# Side-chain substitutions in a minibinder against Pseudogymnoascus Ecp2

The starting design is a 63-residue, four-helix minibinder set against an Ecp2 effector domain-containing protein from Pseudogymnoascus, whose sequence here may cover just one domain. All structures and outcomes below are computed predictions, untested by experiment.

Target sequence: MVKMAPPRILIALASMIAVASASYPEFTPGKGMPSLEELGLTSEQLFTTPPPALVPRDDQYTLHTRCRSPSEGSEYLASVDDVIACYNYLVALGDYTCRERDLCYIGSAKITGMSRNRHIWTWGVPYVFATVKCWDAALGLQWIFTNCNEGGKVLGYKEVGGGEYLLAATRSTIIFAGPGGDDRPVDLWESS

Starting binder: VNYDPNDEDLIDAAFWYLTGNEKMARKTYKKLRKKYSREDALLILLHLFGDYEMYQYYKERFR

The two are predicted to dock like this:
Amino acid sequence: MVKMAPPRILIALASMIAVASASYPEFTPGKGMPSLEELGLTSEQLFTTPPPALVPRDDQYTLHTRCRSPSEGSEYLASVDDVIACYNYLVALGDYTCRERDLCYIGSAKITGMSRNRHIWTWGVPYVFATVKCWDAALGLQWIFTNCNEGGKVLGYKEVGGGEYLLAATRSTIIFAGPGGDDRPVDLWESS
Amino acid sequence: VNYDPNDEDLIDAAFWYLTGNEKMARKTYKKLRKKYSREDALLILLHLFGDYEMYQYYKERFR
């Protein structure tokens, strides 16, 4: 019974368990993106680094932007802090080439990029992935968390790289499944 | 088929697909179906997503 004196210590140590729950979410790079170990970084550094303010190198990145409201998908809103952690990762990458699809997963945040193929759909011409510097992706993400922050939650997209790349920030969800990978639209649309 | 690659309905459908939000992906696809056939909507989105291999696969399937 005196051995139950630890319950009050456990309650005080539950504050330390709350400290453990305040440990930083695990970072997962997108496929083919550098790990934090490769960069000499930690998840803690991503969350504790004040986000630097980037200045656009080119004033023509205002093609397509959208903030999504909670009524359009409240379950897919990401914590702004998690989005900013991904932003710090993209800033650290700088001139590294950001690859298409998933770039960063951390906490509730999933950061995704997509080529905009508006100029290459001609018959018989092979697709060429558009590439952007991760600095440009970070600039797009800065716009999103600056303009689409609604009560500490974020959902939105922005075109970057002169309109060649669409950057999206959303809540991380279950793994996206499809017949060859994660991003197949067919199952969703054929069932309609 | 002719389409506007800057059509915000197409960009919205692509966005919800990328997020994995099935409800919104289905909703925005139904909006596209007011403008495009099922086959055209799918092929346009696969082209906009940059998935040329899947675009070619479904183009042949719908032939």

The binder's first helix lies across the target's strands, with Ile11, Phe15 and Leu18 covering a surface that includes target Met114, Leu155 and Tyr157. Binder Glu8 and Asp12 pair with target Arg66, while the N-terminal loop reaches target His64, Arg116, Arg118 and Trp121. The other helices meet the target's 117–127 loop and its C-terminal tail around Trp189.

Each design is compared with the baseline, the best design up to that point. Substitutions are always in the binder.

## 1. Tyr3Phe

Tyr3Phe increases predicted affinity and becomes the baseline. Tyr3 rests against target Trp121, whereas Phe3, lacking the hydroxyl, holds no consistent contact in this model. Binder Met24 and Arg26 pick up target Tyr76 and Leu188, but contacts elsewhere drop out, so the source of the gain is unclear.

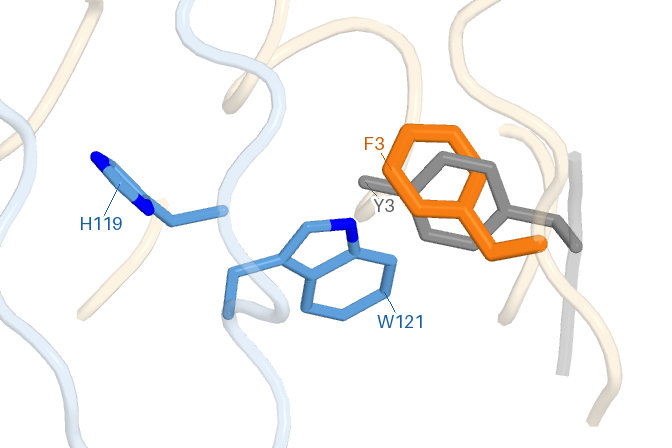
Tyr3Phe near target His119 and Trp121, with the old side chain gray, the new one orange and target residues blue. These views use one predicted model apiece and draw its polar contacts as dashes; the text counts only contacts that most of the models share.

## 2. Glu8Met

With Glu8Met, predicted affinity is essentially unchanged, and the baseline stands. In the baseline, this first-helix glutamate only grazes target His64 and Tyr157, and methionine likewise just brushes Tyr157. The position seems too peripheral for its charge to matter much.

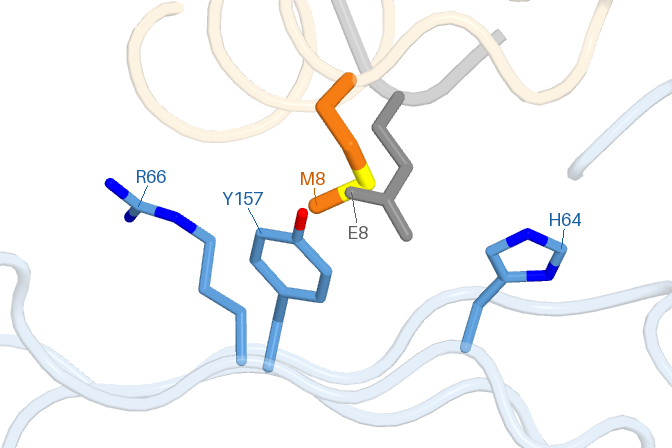
Glu8Met beside target His64, Arg66 and Tyr157.

## 3. Leu18Trp and Thr19Asn

Leu18Trp with Thr19Asn comes out behind in the prediction and is dropped. In the first helix, Leu18 lies against target Thr112 and Met114, and Thr19 against Thr170. The variant cannot be placed reliably on the target. Tryptophan may crowd the strands, or asparagine may fit poorly and weaken the helix, but the two effects cannot be separated.

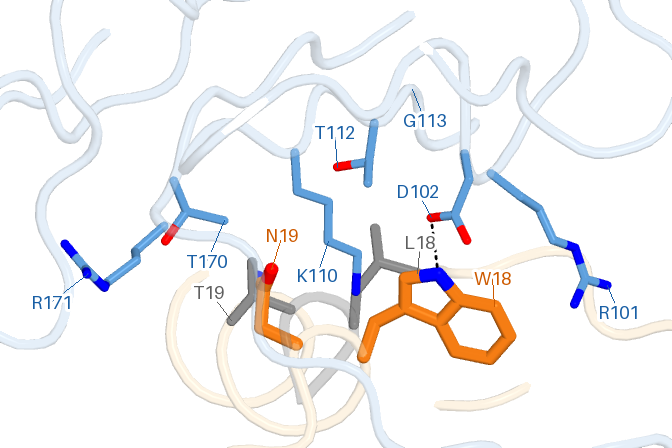
Leu18Trp and Thr19Asn near target Lys110, Thr112, Gly113 and Thr170.

## 4. Leu45Phe

Predicted affinity decreases with Leu45Phe, so Leu45 stays. Neither side chain keeps a lasting hold on the target from this third-helix position, yet the binder shifts and its Met24 leaves target Tyr76. The larger ring may act indirectly, by disturbing how the helices fit together.

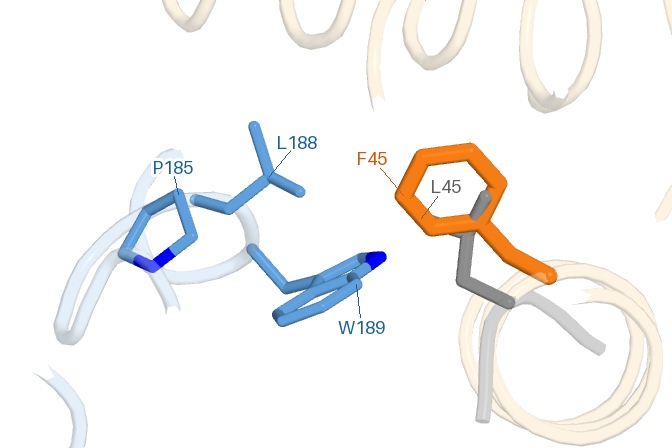
Leu45Phe near target Pro185, Leu188 and Trp189.

## 5. Tyr29Phe and Leu48Ala

Tyr29Phe and Leu48Ala together come out ahead in the prediction, and both are carried forward. In the second helix, Tyr29 only skims the target's tail, while Phe29 settles against target Leu188, a good hydrophobic match. Leu48 sits loosely near target residues 114–116, whereas Ala48 makes a backbone-to-backbone hydrogen bond with target Asn117. The smaller side chain may let the chains approach, though either substitution could account for the gain.

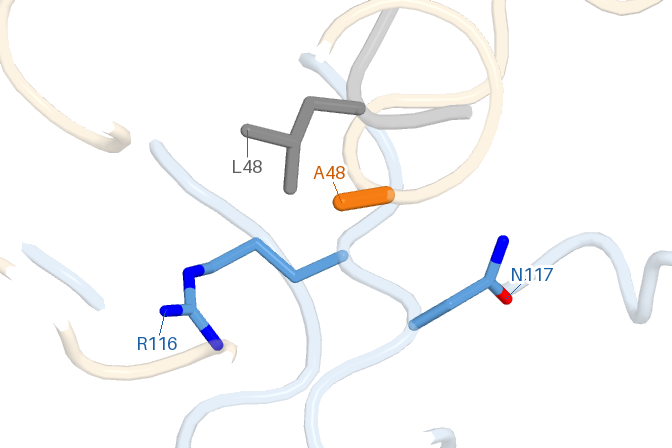
Leu48Ala beside target Arg116 and Asn117.

## 6. Asn6Asp and His47Gln

Combining Asn6Asp with His47Gln increases predicted affinity and sets a new baseline. Asn6, in the N-terminal loop, hydrogen-bonds to target Arg116. Asp6 forms salt bridges with target Arg116 and Arg118 and a hydrogen bond with His64, as suits a carboxylate in a basic patch. In the third helix, His47 contacts target Ile120 and the Val125 backbone, while Gln47 has a backbone hydrogen bond with Asn117. Charge pairing is a plausible explanation, but it is not tested alone.

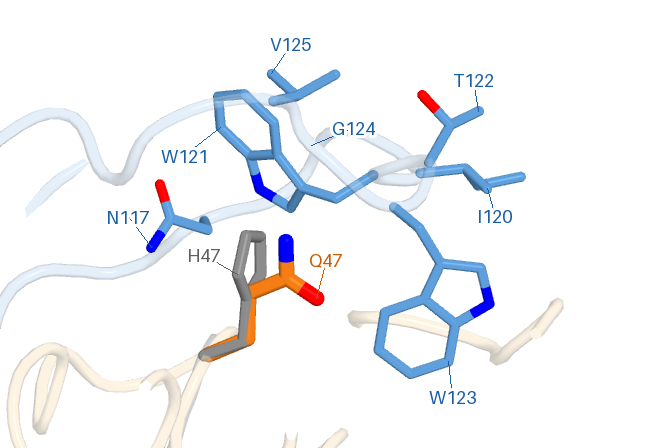
His47Gln beside the target loop from Asn117 to Val125.

## 7. Met24Gln and Gly50Lys

The design with Met24Gln and Gly50Lys comes out ahead in the prediction and takes over as baseline. Gly50, between the last two helices, offers only a backbone hydrogen bond to target Arg101. Lys50 extends along target Ser115, Arg116, Asn117, Tyr127 and Phe129, hydrogen-bonding to the backbones of Arg116 and Val128. Second-helix Gln24 keeps methionine's contact with target Tyr76 but loses Glu72. The lysine makes the more visible change, although the credit belongs to the pair.

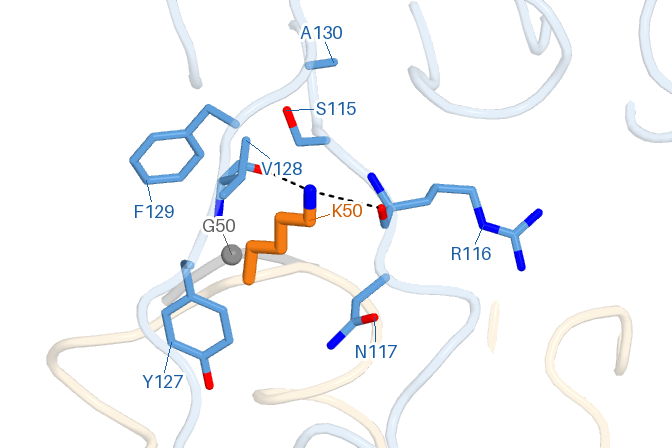
Gly50Lys among target Ser115, Arg116, Asn117, Tyr127, Val128 and Phe129.

## 8. Arg38Tyr and Lys50Gly

Arg38Tyr with Lys50Gly sharply decreases predicted affinity, and neither is kept. Third-helix Tyr38 still touches target Trp189 but lacks arginine's hydrogen bond to its backbone. Glycine gives up the lysine's network and only brushes target Glu100, Arg101 and Tyr127. The binder moves, and its Asp51 loses a salt bridge to target Arg101. Both substitutions remove interactions, so both may contribute.

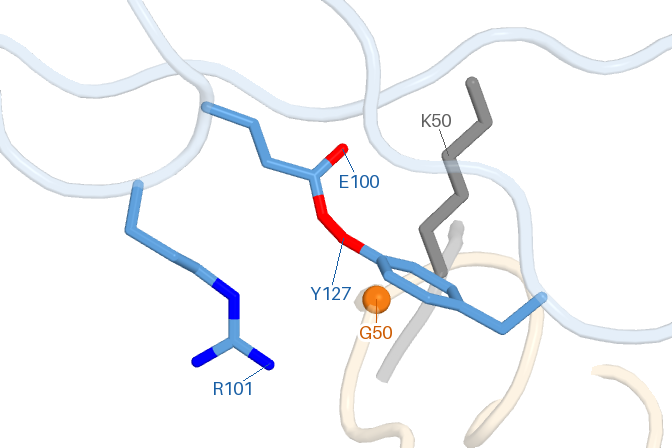
Lys50Gly near target Glu100, Arg101 and Tyr127, with the old binder superimposed on the new pose.

## 9. Tyr58Glu

Tyr58Glu falls far behind in the prediction and is discarded. From the fourth helix, Tyr58 hydrogen-bonds to target Asp187 and leans on Trp189. Glutamate still touches Trp189 and hydrogen-bonds to it, but loses Asp187. An aromatic ring probably makes a better partner for the tryptophan, and a negative charge near the aspartate may add to the cost.

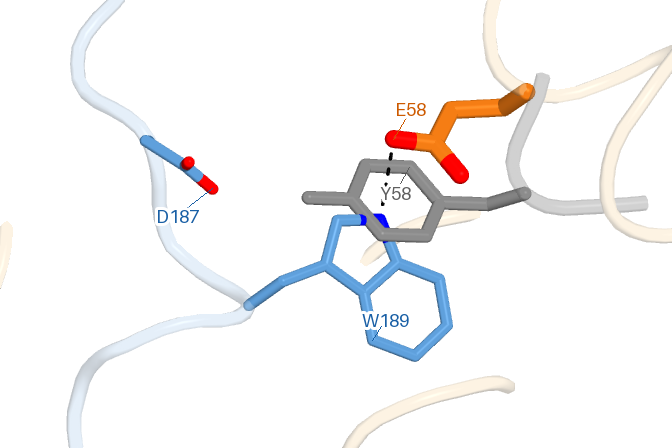
Tyr58Glu beside target Asp187 and Trp189.

## 10. Phe49Leu

Predicted affinity decreases steeply with Phe49Leu, so the phenylalanine remains. At the end of the third helix, Phe49 reaches target Arg116 and Leu166. Leu49 instead touches target Met114 and has a backbone hydrogen bond with Arg101. Its binder neighbors also lose partners: Ala48 its bond to target Asn117, and Asp51 its salt bridge to Arg101. The ring appears to hold this whole segment in position.

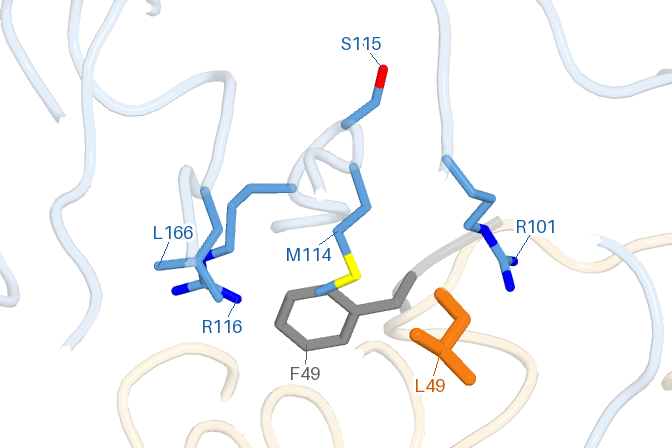
Phe49Leu among target Arg101, Met114, Arg116 and Leu166.

## 11. Arg38Met and Tyr58His

Arg38Met plus Tyr58His decreases predicted affinity, leaving the baseline as it is. Methionine preserves contact with target Trp189 but cannot replace arginine's hydrogen bond to the backbone. The shorter His58 hardly reaches Trp189 and loses the bond to target Asp187. Binder Asp6 also loses its salt bridge to target Arg116. A looser grip on the tail may be responsible.

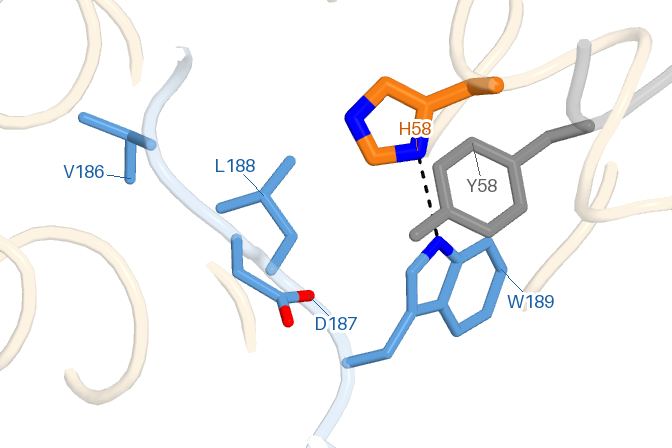
Tyr58His near target Val186, Asp187, Leu188 and Trp189.

## 12. Phe62Gln

Phe62Gln comes out far behind in the prediction and is not retained. Near the binder's C-terminus, Phe62 lies against target Trp189, which glutamine only grazes. A new contact between binder Met54 and target Pro185 does not compensate, suggesting that the aromatic pairing matters in this pose.

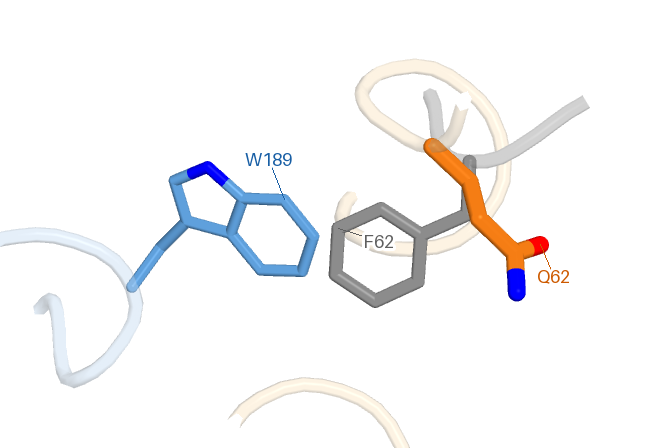
Phe62Gln beside target Trp189.

## 13. Ala25Leu and Tyr58Lys

With Ala25Leu and Tyr58Lys, predicted affinity decreases and the baseline holds. Second-helix Ala25 makes only glancing contact with target Val186 and Leu188, and leucine engages Leu188 more fully. Lys58, however, loses both Asp187 and Trp189 on the target, and the binder shifts. Every design replacing Tyr58 fares worse, which points toward the missing tyrosine without clearing Leu25.

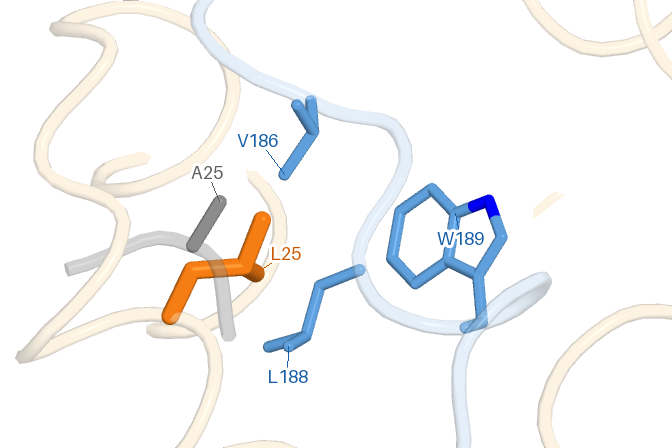
Ala25Leu near target Val186, Leu188 and Trp189.

## 14. Ala25Lys and Tyr55Arg

A large decrease in predicted affinity follows Ala25Lys with Tyr55Arg, and both are set aside. Ala25 lies near the target's hydrophobic Val186 and Leu188, while fourth-helix Tyr55 has no persistent partner on the target. The variant has no dependable placement, so contacts cannot explain the result. Added positive charge or a disturbed binder fold could be involved.

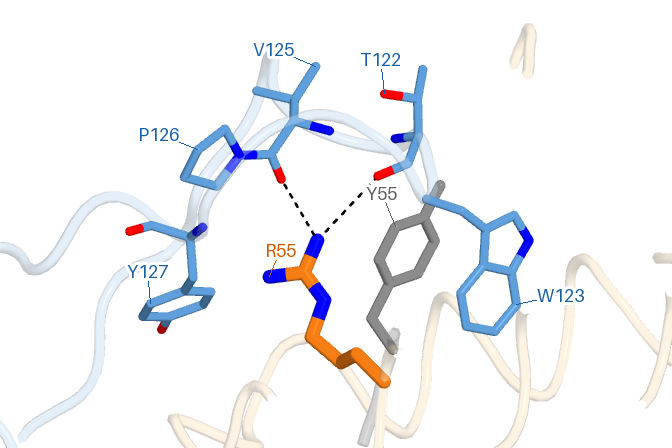
Tyr55Arg near target Thr122, Trp123, Val125, Pro126 and Tyr127.

## 15. Tyr17His and Lys50Gln

Tyr17His with Lys50Gln increases predicted affinity and becomes the baseline. The pose changes: first-helix Tyr17 touches Val186 and Leu188 in the target's tail, whereas His17 lies against target Arg101 and hydrogen-bonds to it. Gln50 retains only target Tyr127 from the lysine's network, so that network is not essential. Removing a positive charge near the target's arginines may help, but neither substitution is isolated.

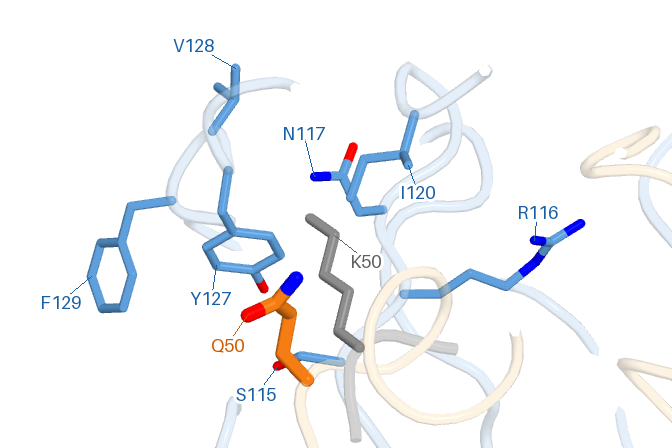
Lys50Gln near target Ser115, Arg116, Asn117 and Tyr127.

## 16. Phe3Leu and Gly20Ala

Phe3Leu and Gly20Ala put the design far behind in the prediction, and neither is adopted. In this baseline, Phe3 rests on target Trp121, and Gly20, just past the first helix, has a backbone hydrogen bond with target Tyr76. The variant yields no trustworthy pose. Losing the ring could matter, as could restricting a turn that may need glycine's flexibility.

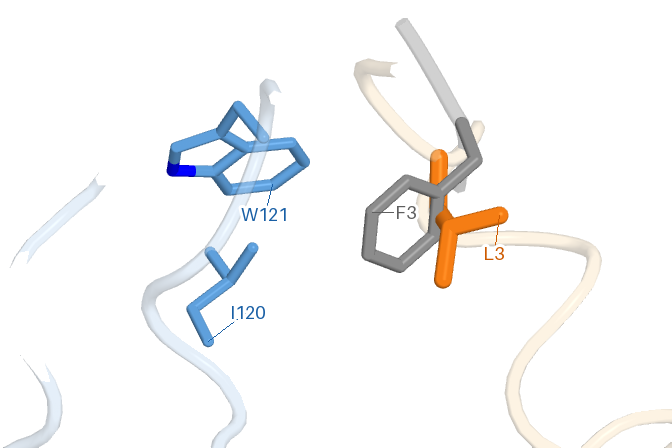
Phe3Leu near target Ile120 and Trp121, with the variant superimposed on the earlier design's pose.

## The resulting complex

Design 15 is the best overall, far ahead of the start in predicted affinity and with a confidently modelled interface. It carries Tyr3Phe, Asn6Asp, Tyr17His, Met24Gln, Tyr29Phe, His47Gln, Leu48Ala and Gly50Gln.

Final binder: VNFDPDDEDLIDAAFWHLTGNEKQARKTFKKLRKKYSREDALLILLQAFQDYEMYQYYKERFR

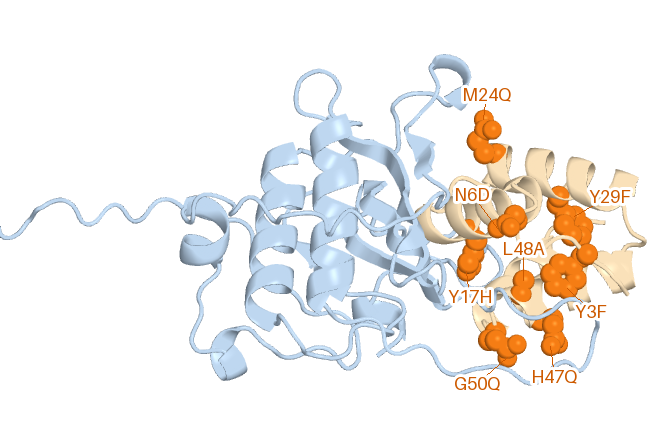
The final complex, with the target pale blue, the binder pale orange and side chains that differ from the start as orange spheres.

## What this target wants from a binder

The predictions favor a hydrophobic face over the target's strands. Binder Ile11, Ala14, Phe15, Trp16 and Leu18 cover target Met114, Leu155, Tyr157 and their neighbors. Phe49 joins them against target Met114 and Arg116, and its ring is strongly preferred to leucine.

Around this core, the favored design answers the target's arginines with acidic or polar groups: Asp6 for Arg116 and Arg118, Asp12 for Arg66, and His17, Asp51 and Glu53 for Arg101. Along the target's 117–127 loop, it uses a small Ala48 for backbone pairing with Asn117, glutamines at 47 and 50, and Phe3 against Trp121.

Binder Tyr58 and Phe62 are worth keeping aromatic. Replacing them lowers predicted affinity when they face target Trp189, although the final pose shows no steady contact with that tail. The predictions also discourage phenylalanine at 45 and, with less certainty because the substitutions come in pairs, extra bulk at 18 or 20, lysine at 25 and loss of Arg38.